# Editing a helical minibinder against a PIN domain protein

The starting design is a 70-residue minibinder that lays its second and third helices against a PIN domain-containing protein from Candidatus Gottesmanbacteria. All structures and outcomes here are computed, and none has been confirmed by experiment.

Target sequence: MISIVDTDALIGLAKPDDPLHARAENIQKRLHDSSARFMLSPTTLAEFSLVGLQRLGVSGVKQTLAVILRSDSIVESVSNGDTRAAFMLYEKQTTKDNSFCDCVVMVLATRLHADCIFSFDQGYTKNGFMLAESFIKKRQ

Starting binder: MSEEEIREFLEDLKRRVEEIKDRKYDTEEVIALLWHIFFVLAYAREKGDEELYREAKELLDELLDFVAEQ

The predicted pose of the binder on its target:
């Protein structure tokens, strides 16, 4: 079982007063209890690091990154082929509903045969991906 | 990518981080630097290269501290 972790889930987990915190923690626990492997791209970590400076401060970002880098979470390589595929997805959009980082998440989810994306962004469902919260509900 | 190539890439990243301290930079440039530093961290972890990992981690912390102070 593979879950691709997105930036909003990381913020939700890291920030106790985030509106999504309780939901993010429940999803993480349920996936962990199901022996899911959490996988992230370097682009997600980069986006988290910058967004997180505003939301968590530099100490919060460093603490969260230290936890991620020490955990059994896998930082998955993004090849030149993955990057080109992500750019093609990004440029096909008639509206900018998904960022480039979202497109990288989707390319990795496809290549790795991920069961879900750990995110709250409905843009992924519009592209045919299962969100982690929906995934865990269906397994109940 | 060879070990020599990844170390040259890291040295280039170090130079680019130093350069942004002396001039105006934009968000896109910081994101690119962070992305590339995380790529080196992932490579070092996969290869078990502890020295490379430590160097990339130090650069990550340096960049984050710099950006946070702006």
């Amino acid at each position: 079982m593979i879950s691709i972790v997105d930036t909003d889930a990381l913020i939700g987990l890291a920030k106790p007063d985030d509106p999504l915190h309780a939901r993010a923690e429940n999803i993480q626990k349920r996936l962990h209890d199901s022996s899911a492997r959490f996988m992230l791209s370097p682009t997600t970590l980069a986006e988290f690091s910058l967004v997180g400076l505003q939301r968590l401060g530099v100490s919060g970002v460093k603490q969260t990154l230290a936890v991620i880098l020490r955990s059994d979470s896998i930082v998955e390589s993004v090849s030149n082929g993955d990057t080109r595929a992500a750019f093609m997805l990004y440029e096909k959009q008639t509206t900018k509903d998904n960022s480039f980082c979202d497109c990288v998440v989707m390319v990795l989810a496809t290549r790795l045969h991920a069961d879900c994306i750990f995110s709250f962004d409905q843009g992924y469902t519009k592209n045919g991906f299962m969100l982690a919260e929906s995934f865990i509900k269906k397994r109940q | 990518m060879s070990e020599e190539e990844i170390r040259e890439f890291l040295e280039d990243l170090k130079r680019r981080v130093e350069e942004i301290k002396d001039r105006k930079y934009d968000t896109e440039e910081v994101i690119a630097l962070l992305w590339h530093i995380f790529f080196v961290l992932a490579y070092a972890r996969e290869k078990g290269d502890e020295e490379l990992y430590r160097e990339a981690k130090e650069l990550l912390d340096e960049l984050l501290d710099f950006v946070a102070e702006q």

Along binder helix 2, Val30, Ile31 and Leu34 gather around target Leu50, Trp35 covers target Pro42 and Thr43, and Phe38 lies on a hydrophobic patch next door. Further on, binder Ala42 meets target Val75, and binder Arg45 hydrogen-bonds to the target backbone. On helix 3, Asp61, Leu64 and Asp65 surround target Lys62, while Val67 and Ala68 rest on target Leu53 and Val58.

Each mutant is built on the best design so far, the incumbent, and compared with it.

## Mutant 1: L64G

Binder Leu64, in helix 3, rests against target Lys62. With L64G, predicted affinity drops sharply, so leucine stays. The mutant cannot be placed on the target with confidence. Glycine removes the side chain and also tends to loosen helices, and either effect could be responsible.

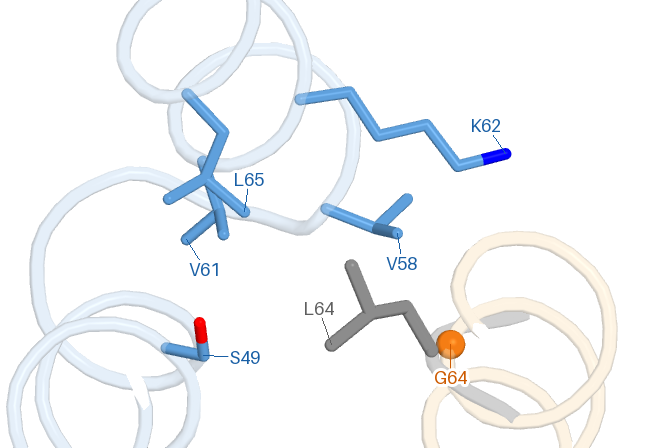
L64G laid onto the earlier design's pose, with the old side chain gray, the new residue orange, and target residues including Val61, Lys62 and Leu65 blue. The close-ups each come from a single predicted structure, whose polar contacts are dashed; the text goes by what most predictions agree on, which may be fewer bonds.

## Mutant 2: F38V

Binder Phe38, in helix 2, spans target Pro42, Leu45, Ala46 and Leu65. F38V is predicted to impair binding and is dropped. No reliable binding mode emerges. Valine is still hydrophobic, but it is probably too short to cover the patch as the ring does.

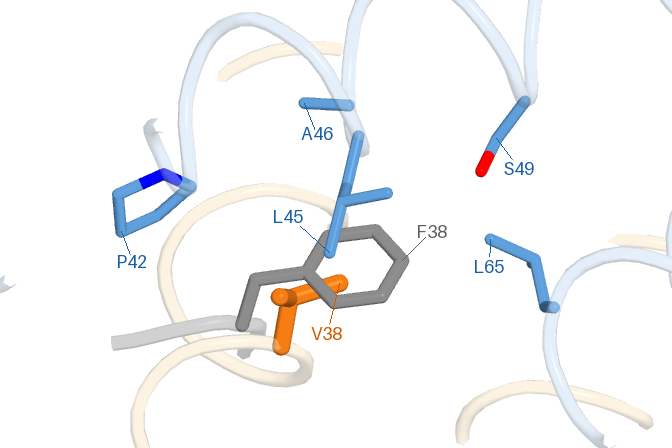
F38V with target Pro42, Leu45, Ala46 and Leu65.

## Mutant 3: L64A

This edit trims binder Leu64, the neighbor of target Lys62, to a methyl group. Next to the incumbent, the L64A variant is expected to bind far worse, and it is discarded. Its position on the target is uncertain. Since alanine favors helices, the missing leucine bulk now looks a better explanation than glycine's flexibility alone.

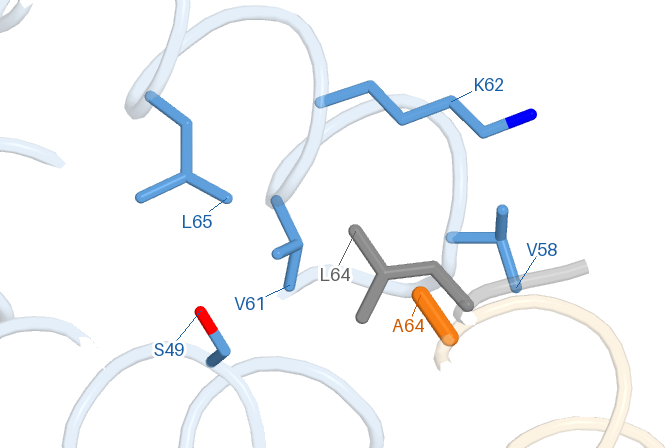
L64A with target Val58, Val61, Lys62 and Leu65.

## Mutant 4: T27D

Binder Thr27, early in helix 2, only grazes target Leu50. T27D greatly improves modelled binding and becomes the incumbent. Asp27 now sits properly against Leu50. A carboxylate is an odd partner for leucine, so that contact may not be the whole story. Aspartate often stabilizes the start of a helix, which might help here.

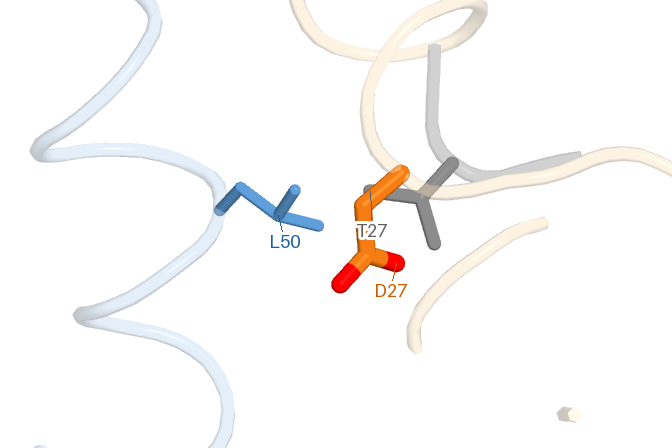
T27D beside target Leu50.

## Mutant 5: L34K/L64V

In the incumbent, binder Leu34 contacts target Ala46 and Ser49, and binder Leu64 contacts target Lys62. Where L34K/L64V is made, computed affinity falls steeply, and neither edit is kept. There is no trustworthy complex to inspect. Lysine may bring a charge into a largely nonpolar contact, and valine is shorter and less suited to helices than leucine, but the two effects cannot be separated.

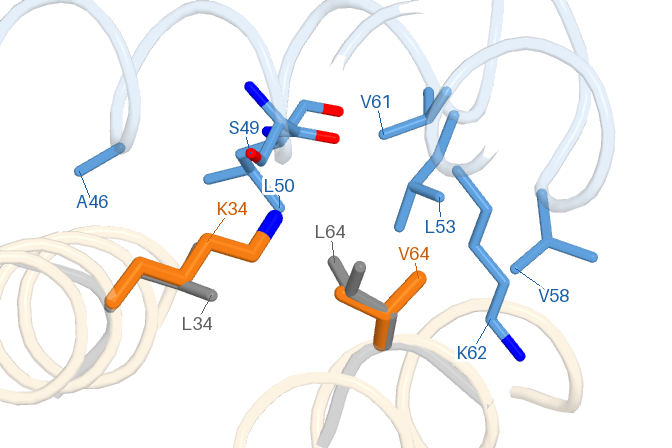
L34K/L64V laid onto the earlier design's pose, near target Ala46, Ser49, Leu50 and Lys62.

## Mutant 6: Y53Q

Binder Tyr53, in helix 3, brushes target Leu69. Y53Q makes little difference to predicted binding, so the incumbent stands. Gln53 has no consistent target contact, while binder Arg45 gains a hydrogen bond to the backbone of target Ser73. The tyrosine seems to contribute little, or else the new bond offsets its loss.

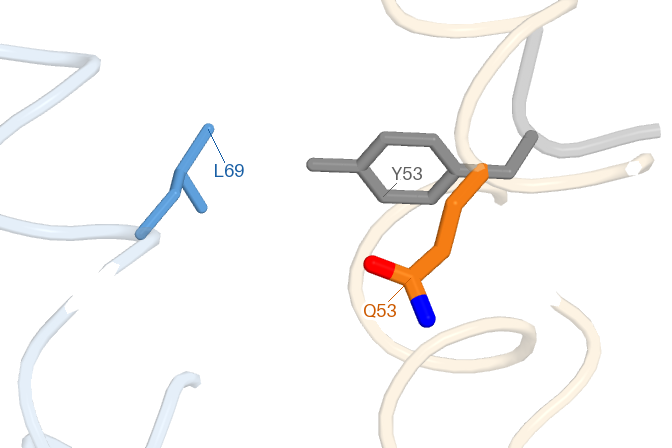
Y53Q with target Leu69.

## Mutant 7: R45K

Binder Arg45, in helix 2, hydrogen-bonds to the backbone of target Leu69 and Ser71. Compared with the incumbent, the R45K variant is predicted to bind better, and the edit is carried forward with T27D. Lys45 keeps the positive charge but shows only the bond to Leu69 here, so the contacts do not explain the gain.

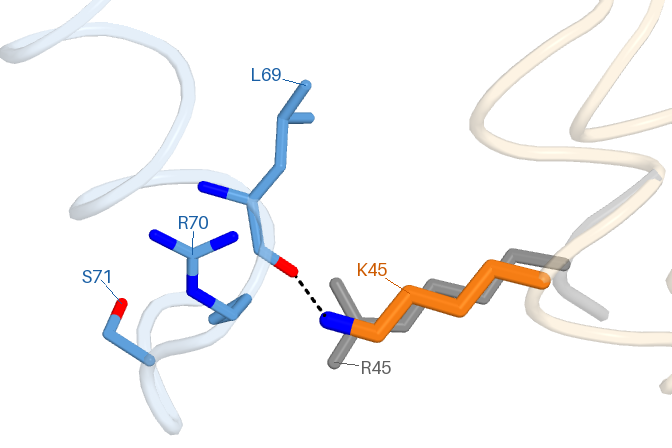
R45K with target Leu69, Arg70 and Ser71.

## Mutant 8: L60F/D65I

On binder helix 3, Leu60 lightly touches target Leu65, and Asp65 forms a salt bridge with target Lys62. L60F/D65I badly impairs modelled binding and is set aside.

Phe60 presses on target Ser49 and Leu65, while Ile65 gives up the salt bridge and just skims target Val58. Target Lys62 now pairs with binder Asp61, but also lies near the like charge of binder Lys57. Helix 2 gains a contact with target Leu50, yet its Leu34, Phe38 and Ala42 lose target Ser49, Pro42 and Val75, respectively. The interface appears to shift, and either edit could be the cause.

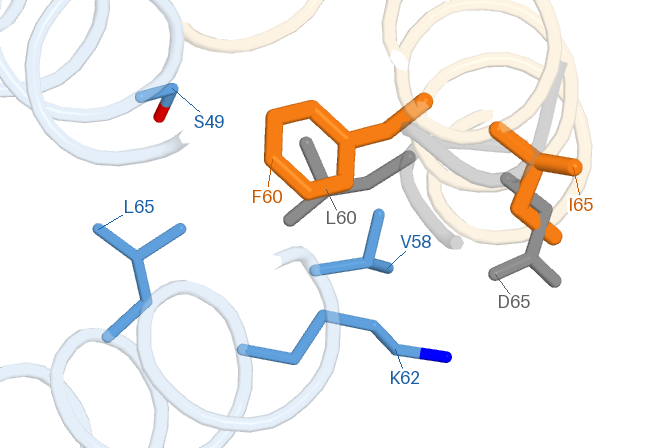
L60F/D65I with target Ser49, Val58, Lys62 and Leu65.

## Mutant 9: D61A/L64A

Binder Asp61 and Leu64 both lean on target Lys62. With D61A/L64A, expected affinity plunges, and the incumbent is unchanged. The binder finds no convincing placement. L64A was already very costly alone, so this pair says little about Asp61.

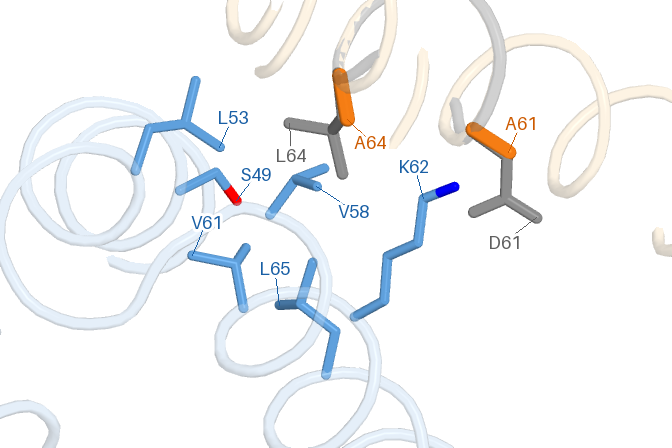
D61A/L64A laid onto the earlier design's pose, near target Val58, Val61, Lys62 and Leu65.

## Mutant 10: L60Y

Binder Leu60, in marginal contact with target Leu65, is now edited alone. L60Y is predicted to impair binding severely and is not kept.

Tyr60 lies against target Ser49 and Leu65 and hydrogen-bonds to the serine. Binder Leu64 picks up target Ser49, Leu53 and Val58, while binder Leu34 loses Ser49. Both aromatic replacements at position 60 come with that loss, so a ring may crowd helix 2 out of its preferred fit. Extra contacts need not make a better interface.

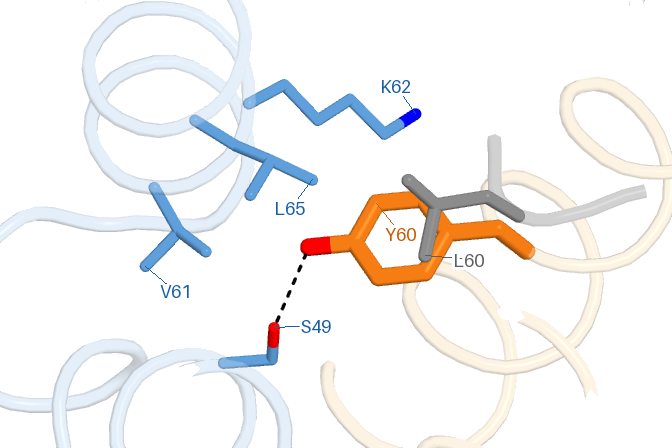
L60Y with target Ser49, Val61, Lys62 and Leu65.

## Mutant 11: L41M/L64W

Binder Leu41, in helix 2, just reaches target Leu69, and binder Leu64 sits on target Lys62. Against the incumbent, the L41M/L64W variant is computed to bind far worse, so both leucines remain. The bound arrangement is unresolved. Tryptophan may be too large for position 64, although the methionine could share the blame.

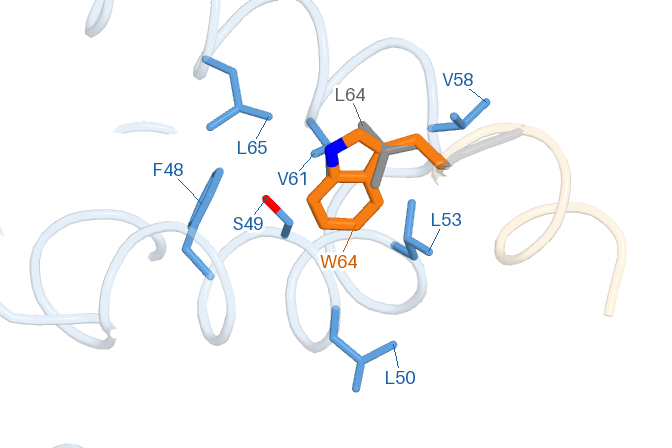
L64W laid onto the earlier design's pose, near target Phe48, Ser49, Leu53 and Val61.

## Mutant 12: F38L/Y53W

Binder Phe38 covers target Pro42, Leu45, Ala46 and Leu65, while binder Tyr53 grazes target Leu69. F38L/Y53W weakens predicted binding and is dropped.

Leu38 keeps target Leu45 and Ala46 and adds Leu69, but lets go of Pro42 and Leu65. Trp53 still only grazes Leu69, and binder Leu64 loses target Lys62. Poorer coverage at position 38 would agree with F38V, though the tryptophan's effect is not isolated.

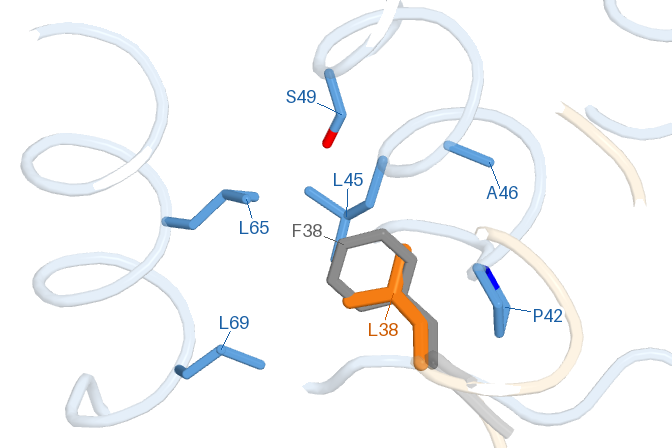
F38L with target Pro42, Leu45, Ala46, Leu65 and Leu69.

## Mutant 13: A42L/L64Y

Binder Ala42 fits against target Val75, and binder Leu64 against target Lys62. Where A42L/L64Y is made, modelled affinity falls a long way, and the pair is rejected. No dependable structure of the complex results. Both edits add bulk at existing contacts, so crowding at either site is plausible.

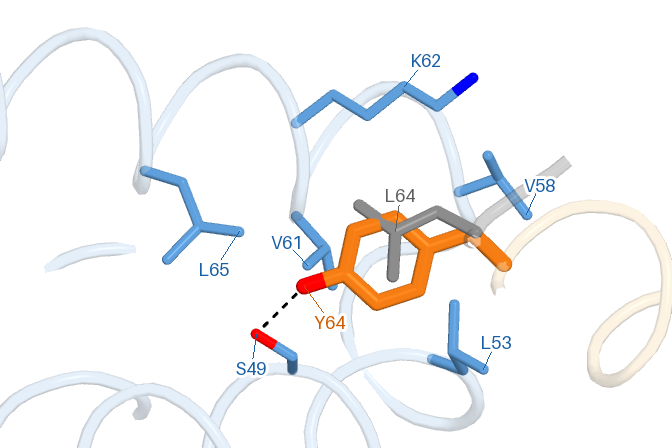
L64Y with target Ser49, Leu53, Val58 and Lys62.

## Mutant 14: K24P

Binder Lys24 lies in a loop and has no lasting contact with the target. K24P is expected to leave binding about the same and is not adopted. Pro24 does not engage the target either, and the loop apparently tolerates its stiffer backbone.

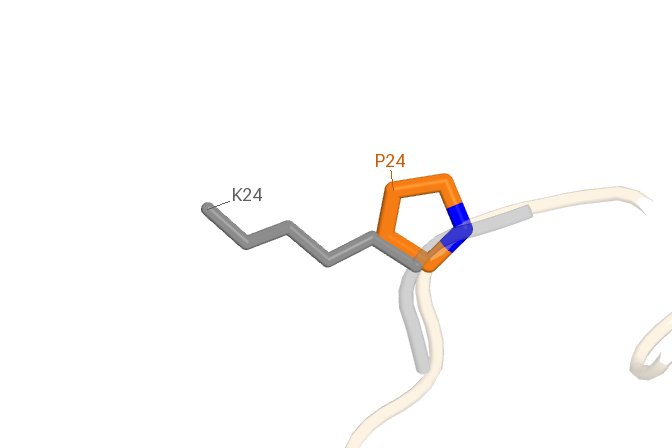
K24P, with no target residue close enough to be drawn.

## Mutant 15: I31S

Binder Ile31, in helix 2, lies against target Leu50. The I31S variant is predicted to bind about as well as the incumbent, which stays.

Ser31 makes only glancing contact with target Ala46 and Leu50. Binder Asp27 loses Leu50, but binder Val30 and Leu34 take it up, with Leu34 leaving target Ser49. These hydrophobic neighbors probably compensate for the missing isoleucine.

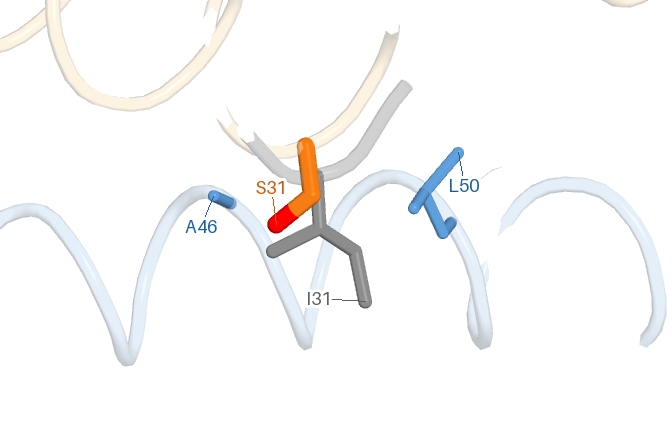
I31S with target Ala46 and Leu50.

## Mutant 16: F39E/Y53F

Binder Phe39, in helix 2, has no stable target contact, and binder Tyr53 brushes target Leu69. F39E/Y53F greatly improves predicted binding, and both edits are kept.

Glu39 contacts target Pro42 and Ser77, hydrogen-bonding to Ser77 and the backbone of Val78. Its carboxylate offers this target loop acceptors that phenylalanine lacks. Phe53, without the tyrosine hydroxyl, settles onto nonpolar target Leu69. Binder Lys57 also reaches Leu69, and binder Lys45 adds a bond to the backbone of target Ser73. Both edits plausibly help, but neither is tested alone.

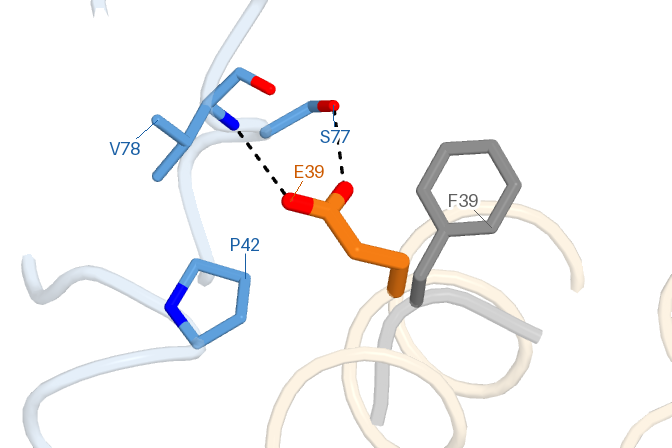
F39E with target Pro42, Ser77 and Val78.

## The best design and what this target wants

The best design is T27D/F39E/R45K/Y53F, which has a confidently modelled interface and is predicted to bind far better than the start.

Final binder: MSEEEIREFLEDLKRRVEEIKDRKYDDEEVIALLWHIFEVLAYAKEKGDEELFREAKELLDELLDFVAEQ

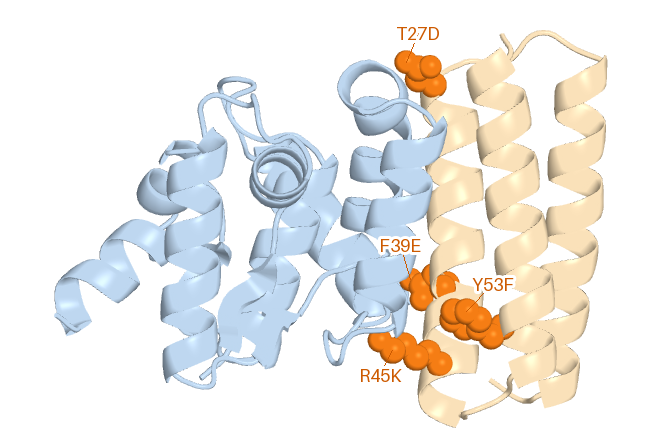
The whole final complex, with the target pale blue, the binder pale orange, and side chains that differ from the start as orange spheres.

The predictions favor a hydrophobic center, with binder Leu34, Trp35 and Phe38 lying along the target helix that carries Pro42, Ala46 and Ser49. Phenylalanine is the best residue tried at position 38. Position 64 favors leucine, even though it is not among the final model's clear contacts: glycine and alanine each cost heavily, as does every pair that replaces it.

Around that center, the predictions favor binder Asp27 beside target Leu50 and binder Lys45 donating hydrogen bonds to the target backbone at Leu69, Ser71 and Ser73. They also favor, as a pair, an acceptor at binder position 39 facing target Ser77 and Val78 and a nonpolar ring at position 53 on target Leu69. Binder Asp61 and Asp65 are reasonable to keep beside target Lys62, though neither is tested alone.

Binder positions 24 and 31 tolerate the edits tried. The predictions argue against shrinking Phe38, changing the size of Leu64, or putting an aromatic ring at position 60. On the weaker evidence of paired edits, they also discourage a positive charge at position 34 and extra bulk at position 42.